Mutating an antibody against a DUF4440 protein

The target is a DUF4440 domain-containing protein from Exiguobacterium, and the sequence used here may represent just one domain. The binding site takes in its N-terminus, nearby strands and loops, and neighboring helices.

Target sequence: MIFPLDGAVRHALTIDPTVWIFDDRKRNVEDLDRAVESDNDAYYAKMGKAWDDGLTQGSRVDHNKPMSRADKDAALRDSFAMPFAPFLQNAEPIATATHVSFYGETVLTLPIDEARSVYLQFSRDGKVLADGPVYVLHNQQVWRGVHHIAVRTEA

Starting antibody Fv, with heavy-chain and light-chain variable domains: VH: EVQLVESGAEVKKPGSSVKVSCKASGDTSSSYTISWVRQAPGQGLEWMGGILTIYGITNYAQKFQGRVTITADESTSTAYMELSSLRSEDTAVYYCAREDIDLPYGGLTPRGKPVWGQGTTVTVSS VL: QSALTQPASVSGSLGQSVTISCTGSSSDFWYLLFVSWYQQHPGKAPNLMIYDSNRASGVSNRFSGSKSGNTASLTISGLQAEDEADYYCSSQESAVTLVFGGGTKLTVL

Modelled complex:
């Protein structure tokens, strides 16, 4: 489940996808793949309304607030990903860092500036990934079974 | 600096419930987990479940699923564990343990040693 | 197989070194990333010895922890009589999942 982000960084991190379903910054994978379908507009109107209702009805942060029914329905059927760049930023790559390697079924190595555009997919069709812990999404391609991320000083 | 104080010992009858509290004091972070761990006489340490307090995310060991409920009240810095349908084999010392972590983009990164409460003895007898 | 495996018992003579292993299953554990070790004498509460390769305050430098992949080890050098105790490993598997090993009884000969 958990896996490391380490290497040429000031702060090695342990990636834990378990908490990401409750993070408002998660993205629907269909939005990242971008063949925008007309039916997606209805979905986003529904999600936008639920977001607006939360802002207008409560405004207070409730640390014990359960997921809304709409959020539970989306979690049961949608595929989600988290942006990688904030993890990379928090790890604080050292000055000599040049690349990031994603170790999974195969190894993907990117220049560090390109790695900032990566998404880490953690669910598919409402379920955890059987061949996880995450997929790397980059340039409309998918690298599966990613279980270790290392910041490198060489390619 | 963080200290955990648990509620006092309890004697319970079979079939009843017990609710143990775990109050944190001292310098506290906003992102941490509380685990509940028990030890029956002559037995090993047994994880019962845990809670990530900022989001209220819980997980329970399969053995206790359906009998255990873990909650937290951030306003009082207190976590709770309630075990229902008590049996004599539930006689044990119940501990809370805390791990400070970075979230959401710090991942699971412990920021010091795990801190344990002093333990709460629960005796289930007829 | 979500459990951590420890040997049931280990023995060593005074002054020698012993190593206690803690192994996760490969199907549930790619890495043991945050491993802690606890010492427990009979009738006493568990005492934290090692957390993520760090010794807890007041713990002798005879105790050291290491890890590689899905295996962690506690090494006790210069065995003393008071080291005779039960030892437990634990691993943080997610923000809301902690697992324990079954415990190892250390006998000092």

All structures here are modelled, and the effects on binding are computed estimates that no experiment has tested. Numbering runs sequentially along each chain rather than following an antibody scheme. Each mutant is built from and compared with the best design so far, called the reference.

What happens with heavy-chain G56H + G106M and light-chain W30L? In the starting design, heavy-chain G56 in CDR-H2 makes no consistent contact, while G106 in CDR-H3 grazes target L13, T14 and N90. Light-chain W30 in CDR-L1 rests against target H147. The mutant ranks worse and is dropped. It cannot be placed reliably on the target, so its contacts are unknown. Methionine may crowd a spot that suits glycine, but any of the mutations could be responsible.

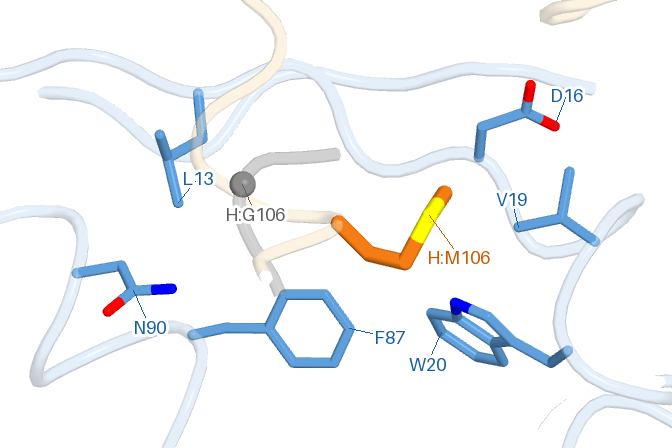
Heavy-chain G106M is overlaid on the reference pose near target L13, D16, W20 and N90, with the old side chain gray, the new one orange and target residues blue. Dashes in these pictures mark polar contacts in a single prediction; a bond that most other predictions lack is treated as absent in the text.

How does heavy-chain G107I + light-chain Y31S fare? The CDR-H3 glycine only brushes target T14, while the CDR-L1 tyrosine lies against target P4 and hydrogen-bonds to H148. The modelled interface improves, making this the reference. The serine has no lasting contact, but the isoleucine nestles against target L13, F87 and N90. The pose shifts too, and heavy-chain Y105 leaves target P86 and F87. Covering a largely hydrophobic patch with isoleucine plausibly helps, though neither mutation is tested alone.

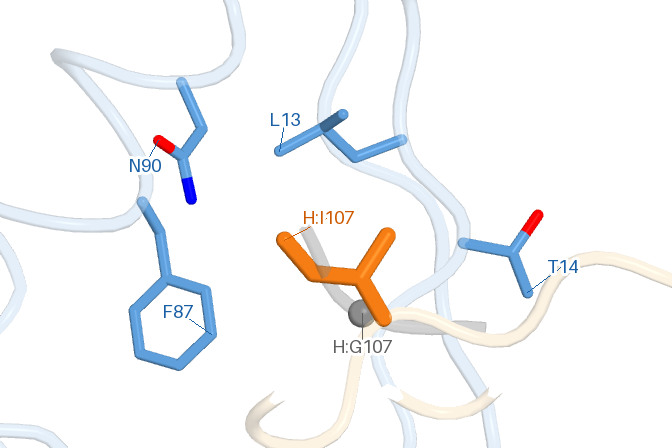
Heavy-chain G107I is shown with target L13, T14, F87 and N90.

What about light-chain E93D + A95Y in CDR-L3? Both original residues hydrogen-bond through their backbones, E93 to the backbone of target I2 and A95 to target D16. The pair is predicted to bind far worse, so the reference stays. No dependable pose emerges. A bulky tyrosine, or aspartate's different backbone preferences, might pull the loop away from those bonds.

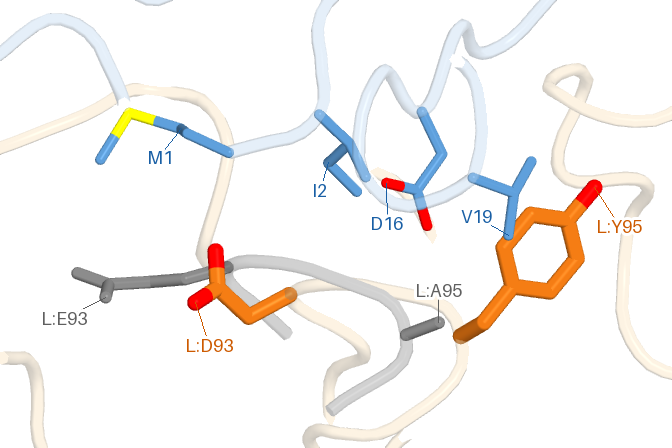
Light-chain E93D + A95Y is shown with target M1, I2, D16 and V19.

Does light-chain V96P, next along that loop, make a difference? The valine makes only glancing contact with target T18. This mutant ranks better and is carried forward. Proline touches T18 just as lightly, and heavy-chain L103 loses its packing against target D16, so the contacts do not explain the gain. Proline restricts the backbone and may steady the loop in a useful shape.

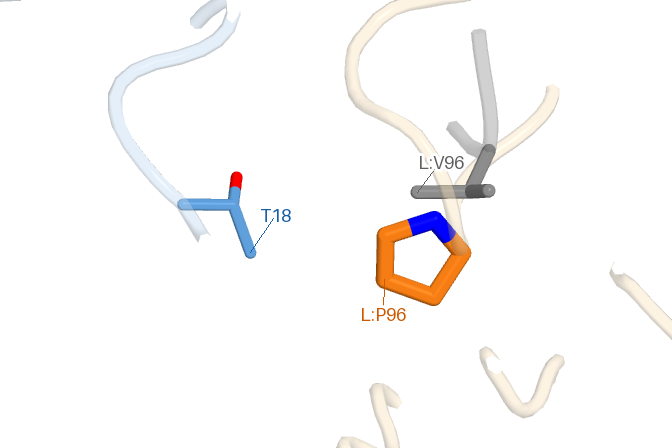
Light-chain V96P is shown beside target T18.

What follows from heavy-chain Y105P + I107K? In the reference, the tyrosine leans on target R25 and the isoleucine covers target L13, F87 and N90. A far weaker binder is expected, and both mutations are discarded. With no trustworthy pose, the cause is uncertain. Lysine would bring a charge to a mostly nonpolar patch, and proline could distort CDR-H3.

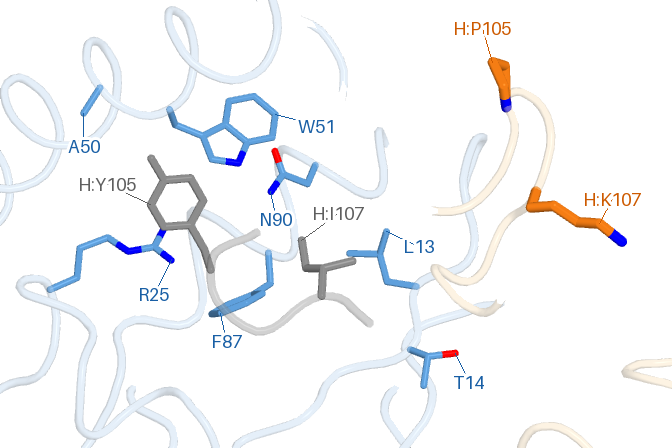
Heavy-chain Y105P + I107K is overlaid on the reference pose with target L13, R25, F87 and N90.

What does heavy-chain L103M do? This CDR-H3 leucine skims target D16 and V19. Predicted binding is essentially unchanged, and leucine stays. Methionine sits more fully against both residues, but the cost of ordering its flexible side chain may cancel the benefit.

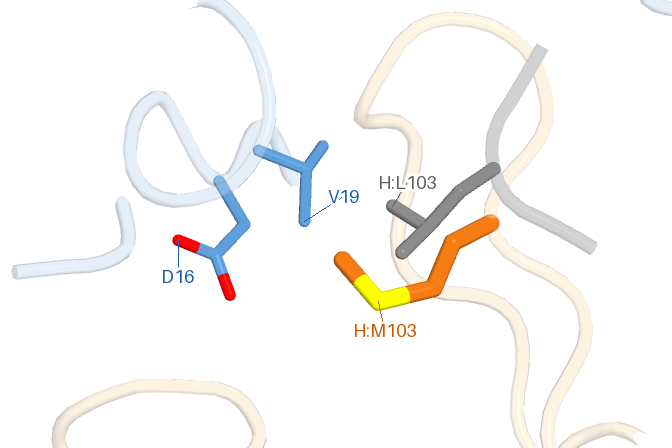
Heavy-chain L103M is shown with target D16 and V19.

And heavy-chain Y105G, which removes the ring lying against target R25? The modelled interface improves greatly, and this becomes the reference. The glycine backbone now hydrogen-bonds to target W20. Shedding bulk and gaining backbone freedom probably lets CDR-H3 settle into a better fit, something the rigid proline tried earlier would be unlikely to allow.

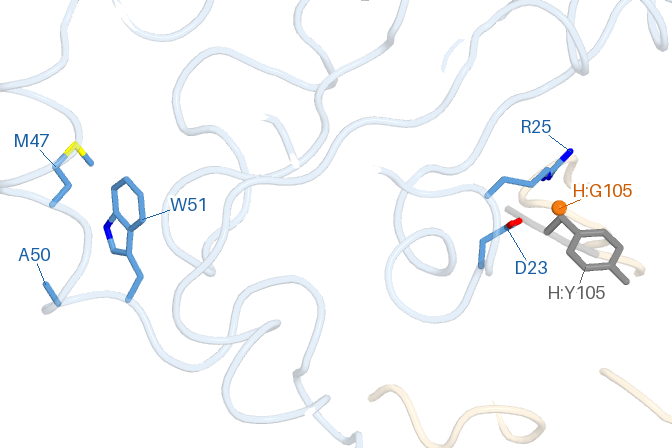
Heavy-chain Y105G is shown with target D23, R25, M47, A50 and W51.

How does light-chain S94G compare? The CDR-L3 serine lightly touches target M1, I2, D16 and T18. The mutant is predicted to bind worse and is set aside. Glycine brushes only I2 and D16. Although heavy-chain L103 and L108 gain packing, light-chain F34 and Q92 lose theirs against target I2. Extra flexibility here may loosen the light chain's fit around the target's N-terminus.

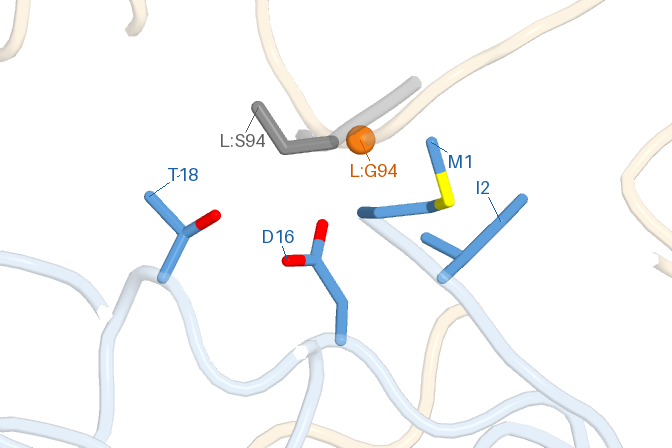
Light-chain S94G is shown with target M1, I2, D16 and T18.

What comes of heavy-chain I54P + G105S and light-chain F34G? Heavy-chain I54 just reaches target N64, and G105 makes the backbone bond to target W20. Light-chain F34 presses against target I2 and T14. The combination ranks far worse, leaving the reference in place. Its pose is too uncertain to read. Losing the phenylalanine ring could leave a gap, while proline and serine could each restrict a heavy-chain loop.

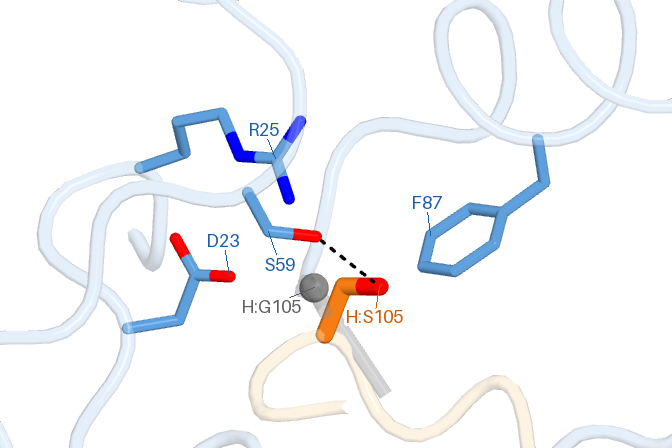
Heavy-chain G105S is shown with target D23, R25, S59 and F87.

Where does heavy-chain R111L + P114E with light-chain F34L land? Neither heavy-chain residue touches the target consistently, whereas the phenylalanine meets target I2 and T14. This is expected to be a stronger binder, and all three mutations are kept. Light-chain L34 retains both partners, and the heavy-chain pair still makes no regular contact. As the pose shifts, light-chain L33 gains target P4, while light-chain W30 and Q92 lose target H147 and I2, respectively. Leucine may fit more comfortably than the ring, or the heavy-chain mutations may act indirectly through loop shape.

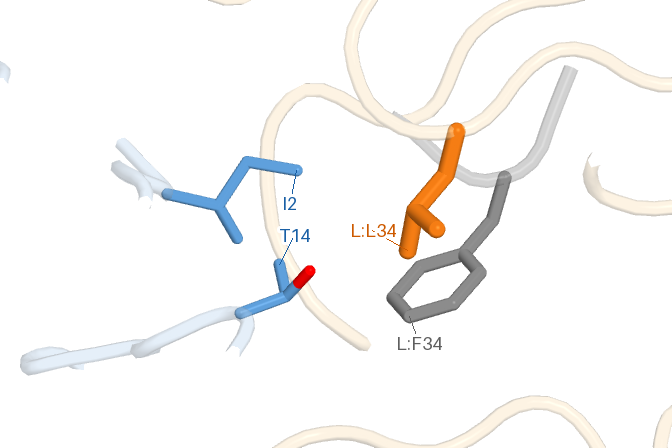
Light-chain F34L is shown with target I2 and T14.

What is the effect of heavy-chain L108Q? This CDR-H3 leucine shares a backbone-to-backbone hydrogen bond with target T14. The modelled interface deteriorates, so leucine remains. Yet glutamine keeps that bond, packs against T14 and D16, and adds a hydrogen bond to D16. One possible explanation is that the new contacts do not repay the cost of stripping water from polar groups.

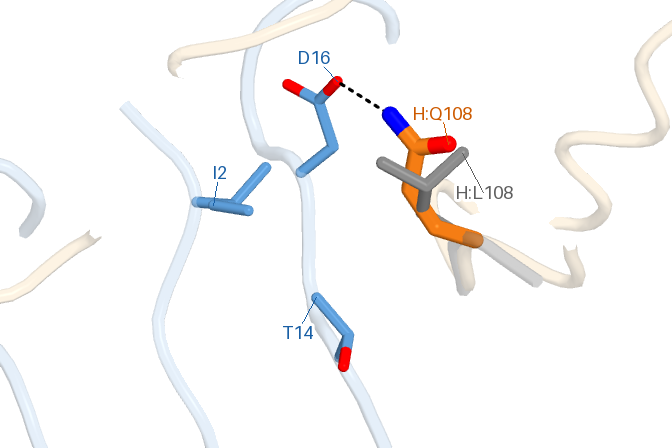
Heavy-chain L108Q is shown with target I2, T14 and D16.

How about light-chain L34I + E93Y? The leucine contacts target I2 and T14, and the glutamate lies along target M1 while its backbone bonds to that of I2. The mutant is predicted to bind far worse and is not kept. In a shifted pose, isoleucine has no stable contact, and tyrosine touches I2 without the backbone bond or the M1 contact. Isoleucine's branching near the backbone, tyrosine's bulk, or both may upset the fit at the N-terminus.

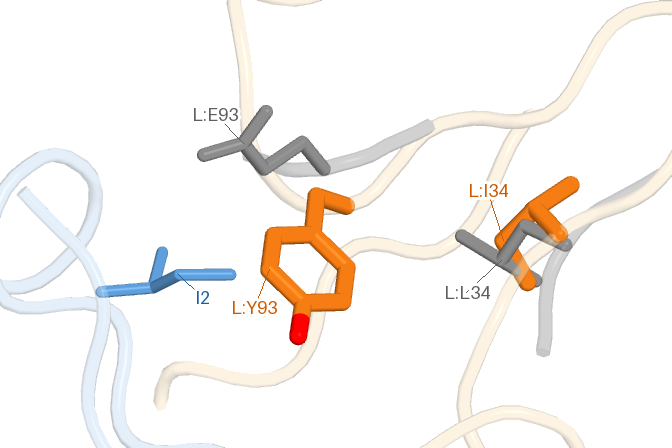
Light-chain L34I + E93Y is shown with target I2, with the reference overlaid on the mutant's pose.

Does heavy-chain Y55F matter? It removes only the hydroxyl from a CDR-H2 ring resting on target V19 and F22. The mutant ranks worse, and tyrosine is retained. Phenylalanine has the same partners, so the contacts offer no explanation. The hydroxyl may suit a partly water-exposed edge of the interface.

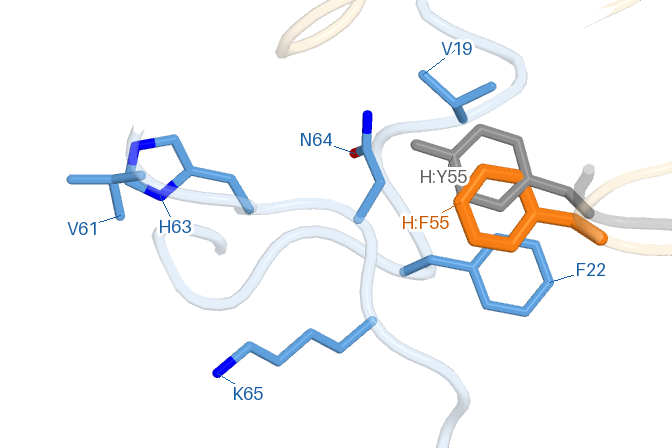
Heavy-chain Y55F is shown with target V19, F22, V61, H63, N64 and K65.

What happens with light-chain L33F? This CDR-L1 leucine fits against target I2, F3 and P4. The modelled interface deteriorates sharply, and the reference holds. Phenylalanine keeps I2 and P4 but loses F3. Light-chain E93 also loses target M1, although light-chain W30 regains target H147. The larger, flat ring probably matches this surface less well than leucine.

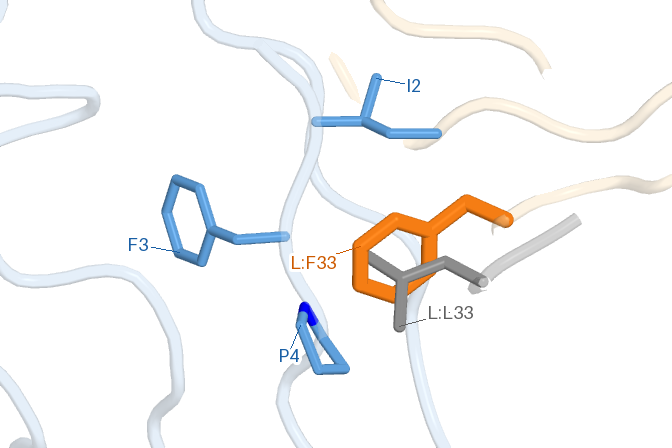
Light-chain L33F is shown with target I2, F3 and P4.

How do heavy-chain L52Q + I54V and light-chain F29V fare together? Heavy-chain L52 grazes target V19 and I54 has no persistent contact, while light-chain F29 sits against target M1, P133 and H147. The mutant ranks about level with the reference and is not adopted. Glutamine still grazes V19, and neither valine engages the target. Light-chain W30 and E93 lose target M1, but W30 picks up target H147 and light-chain Q92 picks up target I2, which may offset the missing ring.

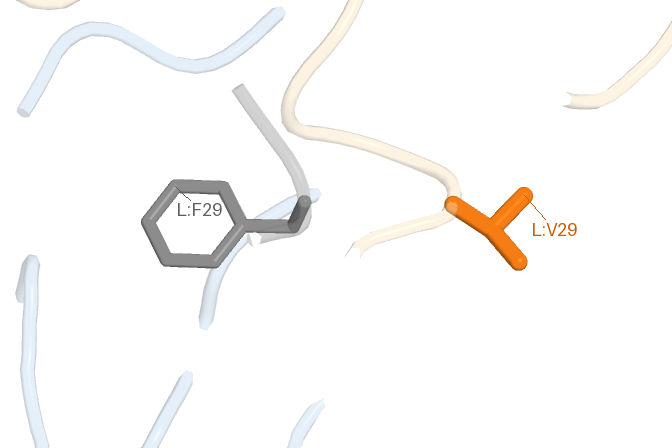
Light-chain F29V is shown with the reference overlaid on the mutant's pose and no target residue near enough to draw.

The best design overall carries heavy-chain Y105G + G107I + R111L + P114E and light-chain Y31S + F34L + V96P. It is predicted to bind far better than the starting antibody, and its interface is modelled with confidence.

Final sequence: VH: EVQLVESGAEVKKPGSSVKVSCKASGDTSSSYTISWVRQAPGQGLEWMGGILTIYGITNYAQKFQGRVTITADESTSTAYMELSSLRSEDTAVYYCAREDIDLPGGILTPLGKEVWGQGTTVTVSS VL: QSALTQPASVSGSLGQSVTISCTGSSSDFWSLLLVSWYQQHPGKAPNLMIYDSNRASGVSNRFSGSKSGNTASLTISGLQAEDEADYYCSSQESAPTLVFGGGTKLTVL

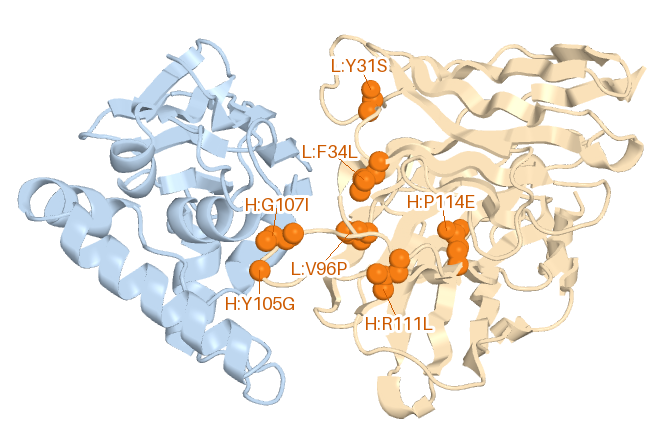
The final complex is shown with the target pale blue, the antibody pale orange and the side chains that differ from the start as orange spheres.

Against this target, the predictions favor well-fitted hydrophobic side chains around a set of backbone hydrogen bonds. In the heavy chain, the backbones of G105, G106 and L108 bond to target W20, D16 and T14, respectively, with glycine at 105 the clearest single gain. Heavy-chain I107 supplies a nonpolar side chain for target L13, F87 and N90. Heavy-chain Y55 and I57 cover target V19 and F22, and tyrosine is preferred to phenylalanine at 55.

In the light chain, the favored design sets leucines at 33 and 34 against target I2 and its surroundings. It keeps the backbone bonds from light-chain E93 to target I2 and from A95 to target D16, with serine at 94 and proline at 96. Light-chain F29 and W30 cover target M1, though F29 appears replaceable in the combination tried.

The predictions argue against phenylalanine at light-chain 33, glycine at light-chain 94 and glutamine at heavy-chain 108. More tentatively, since these come only in combinations, they disfavor bulk at heavy-chain 106, a charge at heavy-chain 107, glycine or isoleucine at light-chain 34, and tyrosine at light-chain 93 or 95. Added contacts alone are a poor guide to which mutant ranks better.